The starting design is a 91-residue minibinder that lays its first helix and fourth strand against a mostly helical face of its target, a bacterial plasmid stabilization protein. Every structure and binding outcome here comes from computation, not experiment.

Target sequence: MTPISILHEAEIELWEAVQFYENRCAGLGLDFEREIKAAIELIQRSPGRWPLRKDGTRRYLIHRFPYFVVYLIHKGHVWIIAFAHCRRKPGYWSGRARRAEPRRRRRRE

Starting binder: MVILVLFDIFIAVSDAWRREGPRATPEKLLREIRRVIAANPEVKMTARALPPTPEYDFVFEFRVYDDGGRLAARYRLSFGRDGRIRIELLQ

At the binder's N-terminal end, Met1, Ile3, Leu6 and Phe7 cover a hydrophobic patch formed by target Ile6, Leu14, Trp15, Ile36 and Ile40. Binder Leu4 and Asp8 meet target Lys37, while binder Phe10 lies among target Val18, Glu22, Leu30 and Glu33. From the binder's strands, Tyr75, Ile85, Ile87 and Leu89 follow the target helix from His8 to Asn23. Each mutant is made from, and compared with, the best binder so far, called the working design.

Binder Ile85, on the fourth strand, touches target Gln19 and Glu22 and makes a backbone hydrogen bond to Asn23. Would histidine in place of Ile85 be a gain or a loss for binding? A predicted gain, and this mutant becomes the working design. Histidine hydrogen-bonds to target Glu22 and Glu33 and rests against Gly29 and Leu30, while binder Phe10 shifts onto target Trp15. A ring with polar atoms probably suits this partly acidic, partly hydrophobic site.

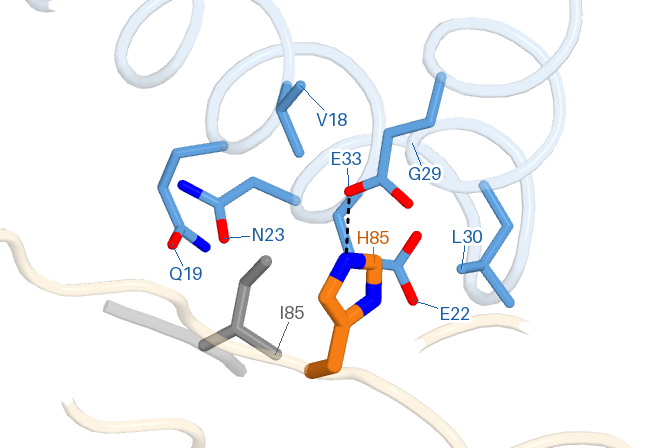
Histidine (orange) in place of Ile85 (gray), with target residues including Glu22, Leu30 and Glu33 in blue. In every panel, a dashed line is a polar contact in that particular model; the discussion ignores those that don't recur across predictions.

Binder Phe10 and Tyr75 both touch target Trp15, and the tyrosine hydrogen-bonds to target Glu11. What would you expect from arginine in place of Phe10 with lysine in place of Tyr75? Expect much weaker binding. Arginine forms a salt bridge with target Glu33 and lysine another with target Glu11, but neither touches Trp15. The charge pairs may be poor compensation for aromatic packing, though the two effects cannot be separated.

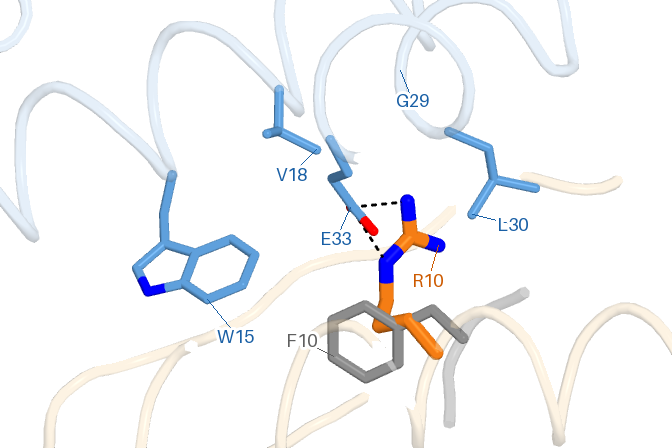
Arginine in place of Phe10, with target Trp15, Leu30 and Glu33.

Binder Asp82 sits in a loop and only grazes target Ala26. Should leucine in place of Asp82 leave binding intact, or change it? Change it, much for the worse, in the prediction. Leucine is just as marginal a contact, while binder Arg84 and His85 each lose a hydrogen bond to target Glu22. The local contacts do not explain this; perhaps aspartate helps shape the loop leading into the fourth strand.

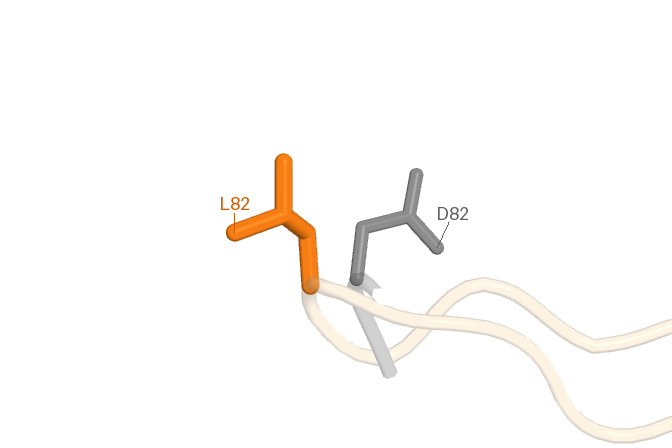
Leucine in place of Asp82, with the old binder laid onto the new pose and no target residue near enough to draw.

Binder Leu4, in the first helix, leans on target Lys37 and Ile40. Is serine in place of Leu4 a favourable change? No, it is predicted to be unfavourable. Serine hardly reaches target Lys37, and binder Ile3 loses touch with target Leu14. A short polar side chain probably cannot cover the hydrocarbon surface that leucine does.

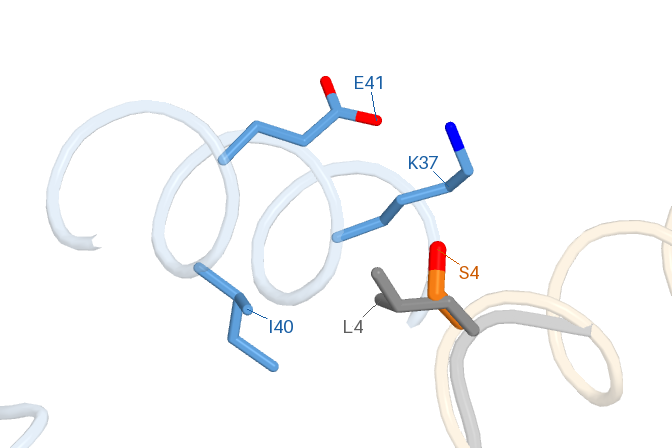
Serine in place of Leu4, with target Lys37, Ile40 and Glu41.

Binder His85 links target Glu22 and Glu33 while lying against Gly29 and Leu30. What is the likely effect of tyrosine in place of His85? Likely no real change in computed binding, so histidine stays. Tyrosine keeps the packing and the hydrogen bond to target Glu33, and adds contact with target Val18 and a hydrogen bond to the Leu30 backbone. Either polar ring seems able to span this site.

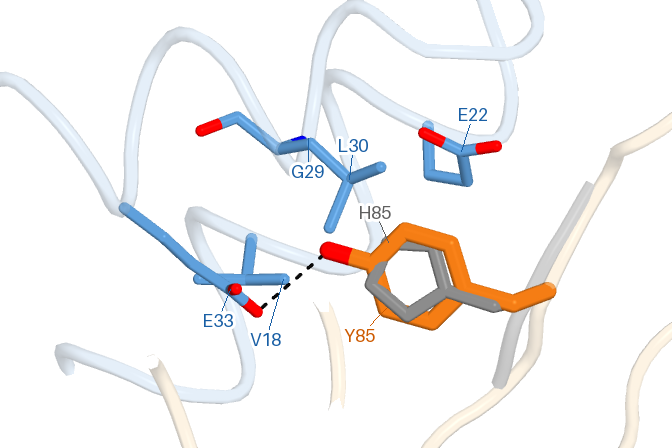
Tyrosine in place of His85, with target Val18, Glu22, Leu30 and Glu33.

Binder Ile3 nestles among target Ile6, Glu11, Leu14 and Trp15, and binder His85 bonds to target Glu22 and Glu33. Does tyrosine in place of Ile3, with lysine in place of His85, disrupt association? Yes, the modelled association is badly disrupted. The binder cannot be placed reliably, so there are no new contacts to read. Crowding at position 3 and loss of the ring at 85 are both plausible causes.

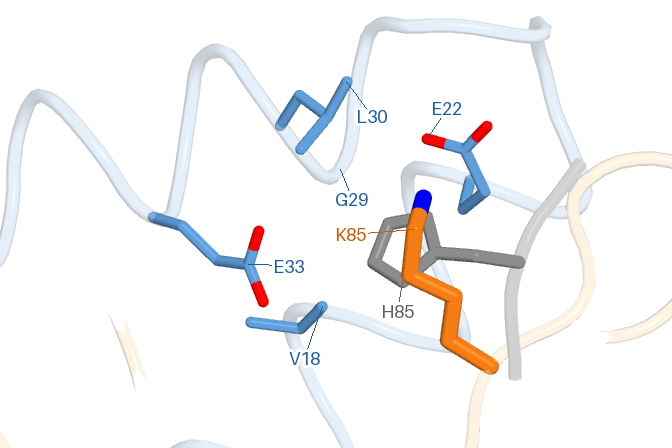
Lysine in place of His85, with target Glu22, Leu30 and Glu33.

Binder Leu4 covers target Lys37 and Ile40, and binder Ile87 rests on target Trp15. Would glycine in place of Leu4, with glutamate in place of Ile87, be a gain or a loss? A large predicted loss, with no dependable binding arrangement. Either mutation could be responsible: glycine removes a side chain and tends to loosen helices, while glutamate puts a charge at a hydrophobic contact.

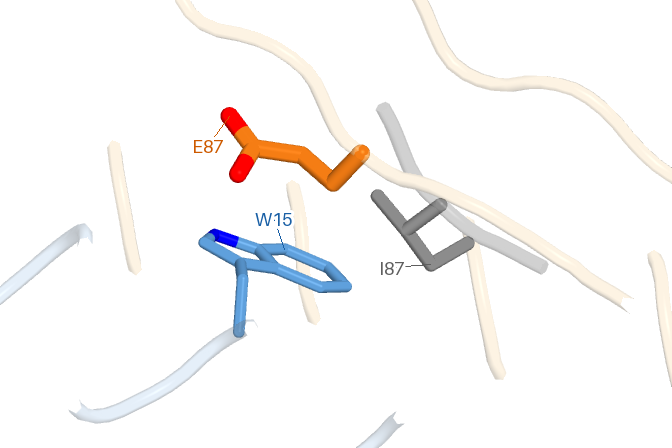
Glutamate in place of Ile87, with target Trp15.

Binder Asp15, farther along the first helix, just brushes target Arg34. What would you expect from alanine in place of Asp15? Expect far weaker binding, with the binder's position left uncertain. So slight a contact does not explain the result, although longer-range attraction between aspartate and arginine may contribute.

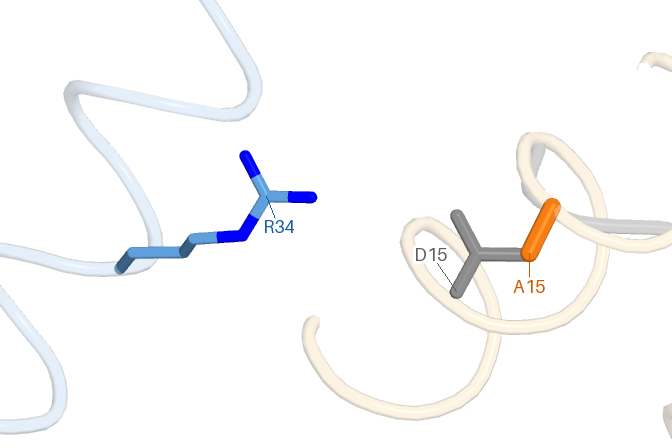
Alanine in place of Asp15, laid onto the earlier design's pose beside target Arg34.

Binder Ile11, in the same helix, lies against target Arg34. Should arginine in place of Ile11 leave binding intact, or change it? Change it, with a steep predicted decline. The new positive charge sits near target Lys37, and binder Arg84 and His85 each lose a hydrogen bond to target Glu22. Repulsion from this basic patch is the likely reason.

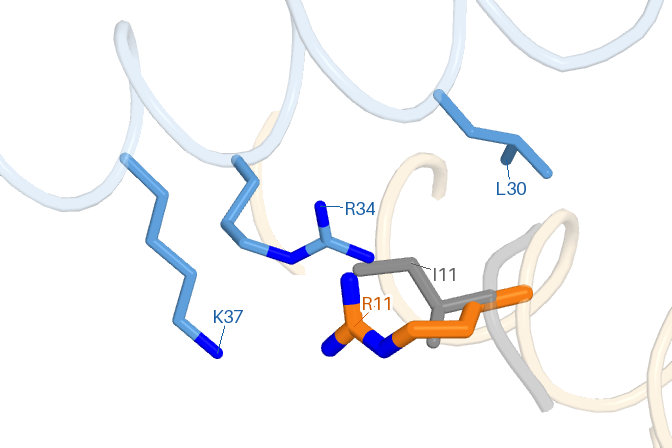
Arginine in place of Ile11, with target Leu30, Arg34 and Lys37.

Binder Ile3 fits against target Ile6, Glu11, Leu14 and Trp15. Could phenylalanine in place of Ile3 be favourable? No, it is computed to be strongly unfavourable. The ring reaches target Ile40 but leaves Glu11; binder Met1 loses target Ile40, and binder Phe7 loses target Lys37. The larger side chain seems to displace its neighbours, so hydrophobicity alone is probably not enough here.

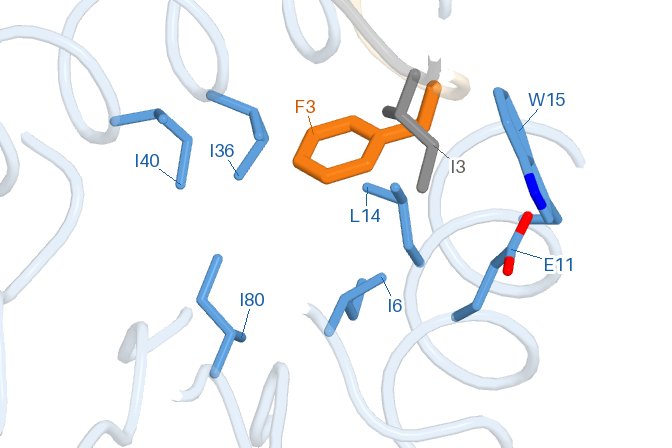
Phenylalanine in place of Ile3, with target Ile6, Leu14, Trp15 and Ile40.

Binder Tyr75, on the third strand, hydrogen-bonds to target Glu11 and touches Trp15. What is the likely effect of alanine in place of Tyr75? A large loss in predicted binding. Alanine makes no lasting contact, and binder Met1, Ile3 and Leu4 each lose some packing. Gains elsewhere, including a salt bridge from binder Asp15 to target Arg34, apparently cannot replace a residue that offers both a ring and a hydroxyl.

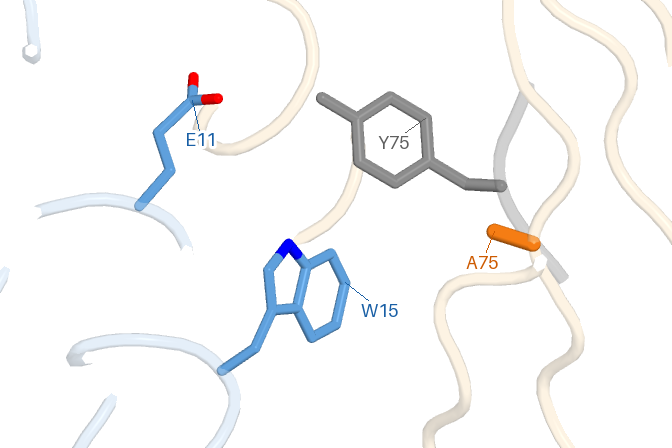
Alanine in place of Tyr75, with target Glu11 and Trp15.

Binder Ile11 meets target Arg34 through packing alone. Does glutamine in place of Ile11 disrupt association? No, association is predicted to improve, and glutamine joins His85 in the working design. It hydrogen-bonds to target Arg34, with other contacts unchanged. A neutral amide can engage this basic patch, presumably without the repulsion that arginine meets.

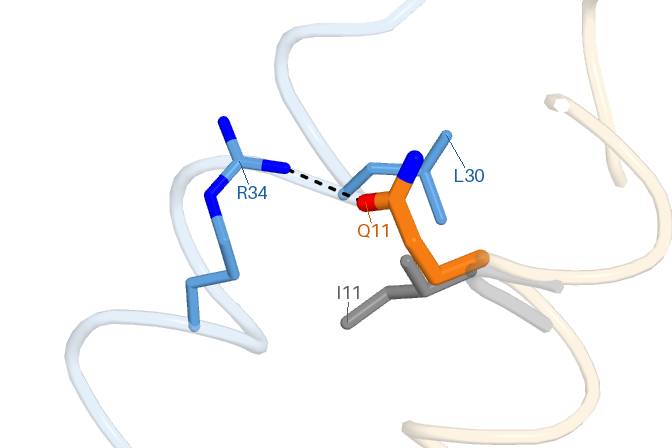
Glutamine in place of Ile11, with target Leu30 and Arg34.

Binder His85 still contacts target Glu22, Gly29, Leu30 and Glu33. Would glutamine in place of His85 be a gain or a loss? A large loss, as modelled. Glutamine makes only a backbone hydrogen bond to target Gln19, and binder Tyr75 leaves target Trp15. Although glutamine can form hydrogen bonds, its flexible chain apparently cannot fill this site as a ring does.

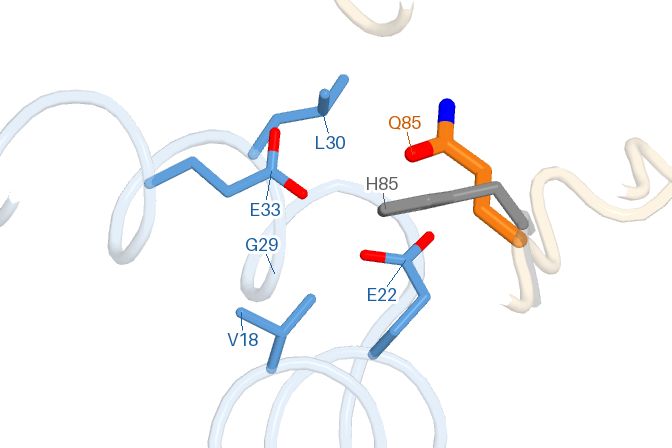
Glutamine in place of His85, with target Glu22, Gly29, Leu30 and Glu33.

On the fourth strand, binder Ile87 touches target Trp15, while binder Leu89 only skims target His8 and Glu11. What would you expect from valine in place of Ile87 with arginine in place of Leu89? Expect stronger binding, probably; both mutations enter the working design. Valine keeps the contact with target Trp15, although binder Leu6 loses it, and arginine lies along target Glu11 and forms a salt bridge with it. That charge pair is a plausible contributor, but neither mutation is tested alone.

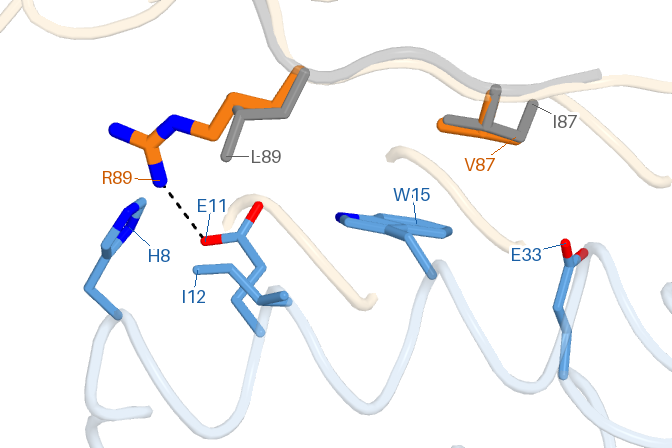
Valine in place of Ile87 and arginine in place of Leu89, with target His8, Glu11 and Trp15.

Binder Phe10 rests on target Trp15. Should tyrosine in place of Phe10 leave binding intact, or change it? Change it: predicted binding is much worse. The ring moves to target Leu30 and Glu33, binder His85 loses its Leu30 contact and a hydrogen bond to target Glu22, and binder Tyr75 parts from target Trp15. The added hydroxyl may steer the ring into space that histidine uses.

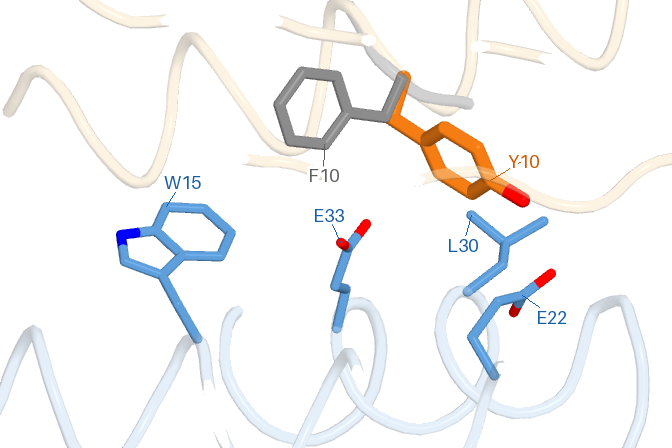
Tyrosine in place of Phe10, with target Trp15, Glu22, Leu30 and Glu33.

Binder His85 reaches from target Glu22 across to Leu30 and Glu33. Is serine in place of His85 favourable? No, it is predicted to be highly unfavourable. Serine offers just a backbone hydrogen bond to target Gln19, and binder Phe10 moves from target Trp15 to Leu30 and Glu33. Serine is probably too short to span the site, leaving room for the phenylalanine to drift.

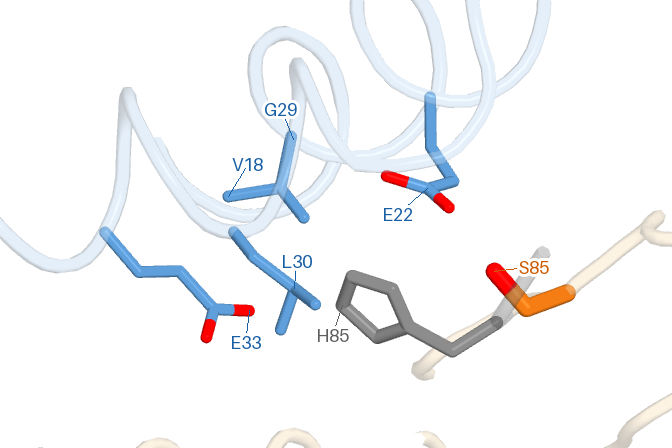
Serine in place of His85, with target Glu22, Leu30 and Glu33.

Binder His85 bonds to target Glu22 and Glu33, and binder Arg89 pairs with target Glu11. What is the likely effect of glutamate in place of His85 with leucine in place of Arg89? A large computed loss, and no trustworthy placement of the binder. Glutamate would face acidic neighbours, and the return to leucine removes a salt bridge, so both may contribute.

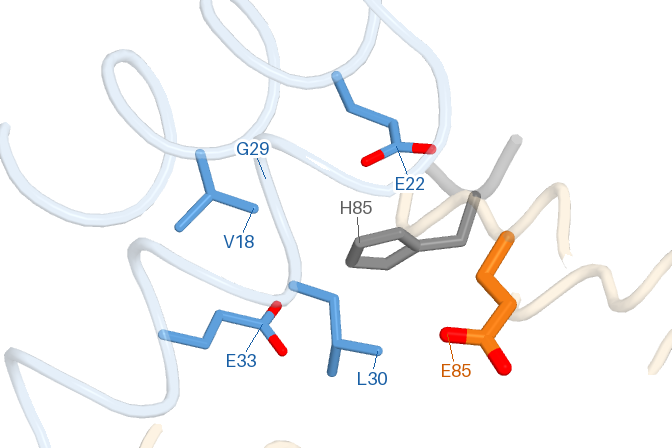
Glutamate in place of His85, with target Glu22, Gly29, Leu30 and Glu33.

Binder Ile3 now touches target Ile6, Glu11 and Trp15, and binder Tyr75 also meets the latter two. Does methionine in place of Ile3, with arginine in place of Tyr75, disrupt association? Yes, severely, in the prediction. Methionine touches target Ile6 and Leu14, and arginine forms a salt bridge with target Glu11, against which binder Arg89 no longer packs. Neither new residue touches target Trp15, which may explain the loss, though each one's share is unknown.

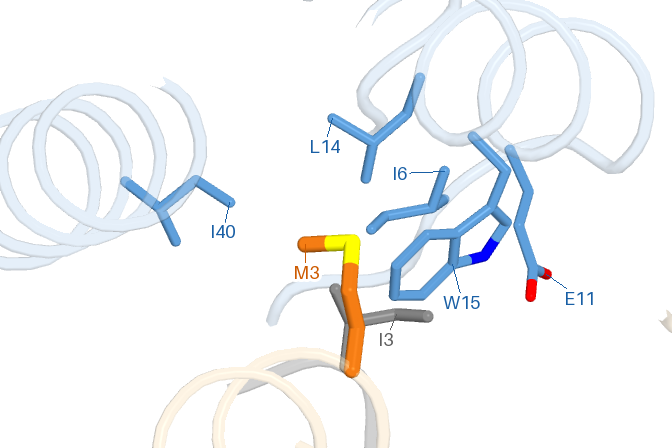
Methionine in place of Ile3, with target Ile6, Glu11, Leu14 and Trp15.

Binder Asp82 scarcely reaches target Ala26, whereas binder His85 engages target Glu22, Gly29, Leu30 and Glu33. Would arginine in place of Asp82, with asparagine in place of His85, be a gain or a loss? A large predicted loss. Arginine finds no stable partner, and asparagine touches target Glu22 and makes a backbone hydrogen bond to Gln19 but misses Leu30 and Glu33. Both positions are sensitive to single mutations, so either could be the cause.

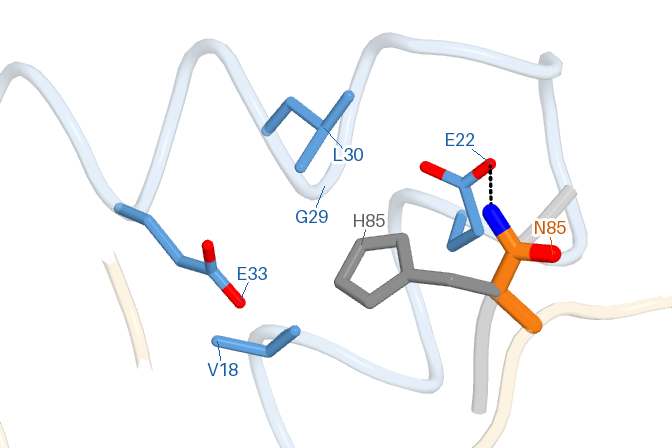
Asparagine in place of His85, with target Val18, Glu22, Leu30 and Glu33.

The best design overall carries glutamine in place of Ile11, histidine in place of Ile85, valine in place of Ile87 and arginine in place of Leu89. Its predicted binding is far better than that of the start, and its interface is modelled with confidence.

Final binder: MVILVLFDIFQAVSDAWRREGPRATPEKLLREIRRVIAANPEVKMTARALPPTPEYDFVFEFRVYDDGGRLAARYRLSFGRDGRHRVERLQ

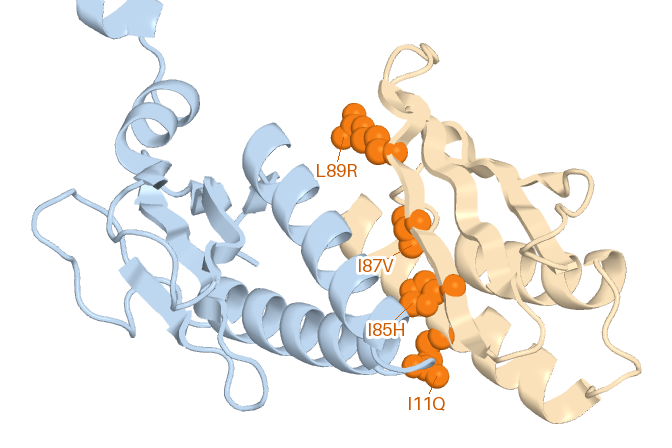
The final complex, with the target pale blue, the binder pale orange and the side chains that differ from the start as orange spheres.

The predictions favour a binder that covers target Trp15 and the neighbouring hydrophobic patch with closely fitted side chains. On the binder, that means isoleucine at 3, leucine at 4, phenylalanine at 10 and tyrosine at 75, with a branched hydrophobic residue at 87. Binder Met1 and Phe7 also cover this patch, and binder Asp8 pairs with target Lys37, though these are untested by mutation.

Around that core, the predictions favour a hydrogen-bonding ring, histidine or tyrosine, at binder position 85 to span target Glu22, Leu30 and Glu33, and a neutral amide at 11 to meet target Arg34. Arginine at 89, facing target Glu11, is favoured in combination with valine at 87. Binder Asp15 and Asp82 are worth keeping despite their faint contacts.

They argue against a bulky ring at binder position 3, very small side chains at 4 or 75, an added hydroxyl at 10, a positive charge at 11, and short or flexible replacements for the ring at 85. They also disfavour new salt bridges that come at the cost of aromatic packing against target Trp15.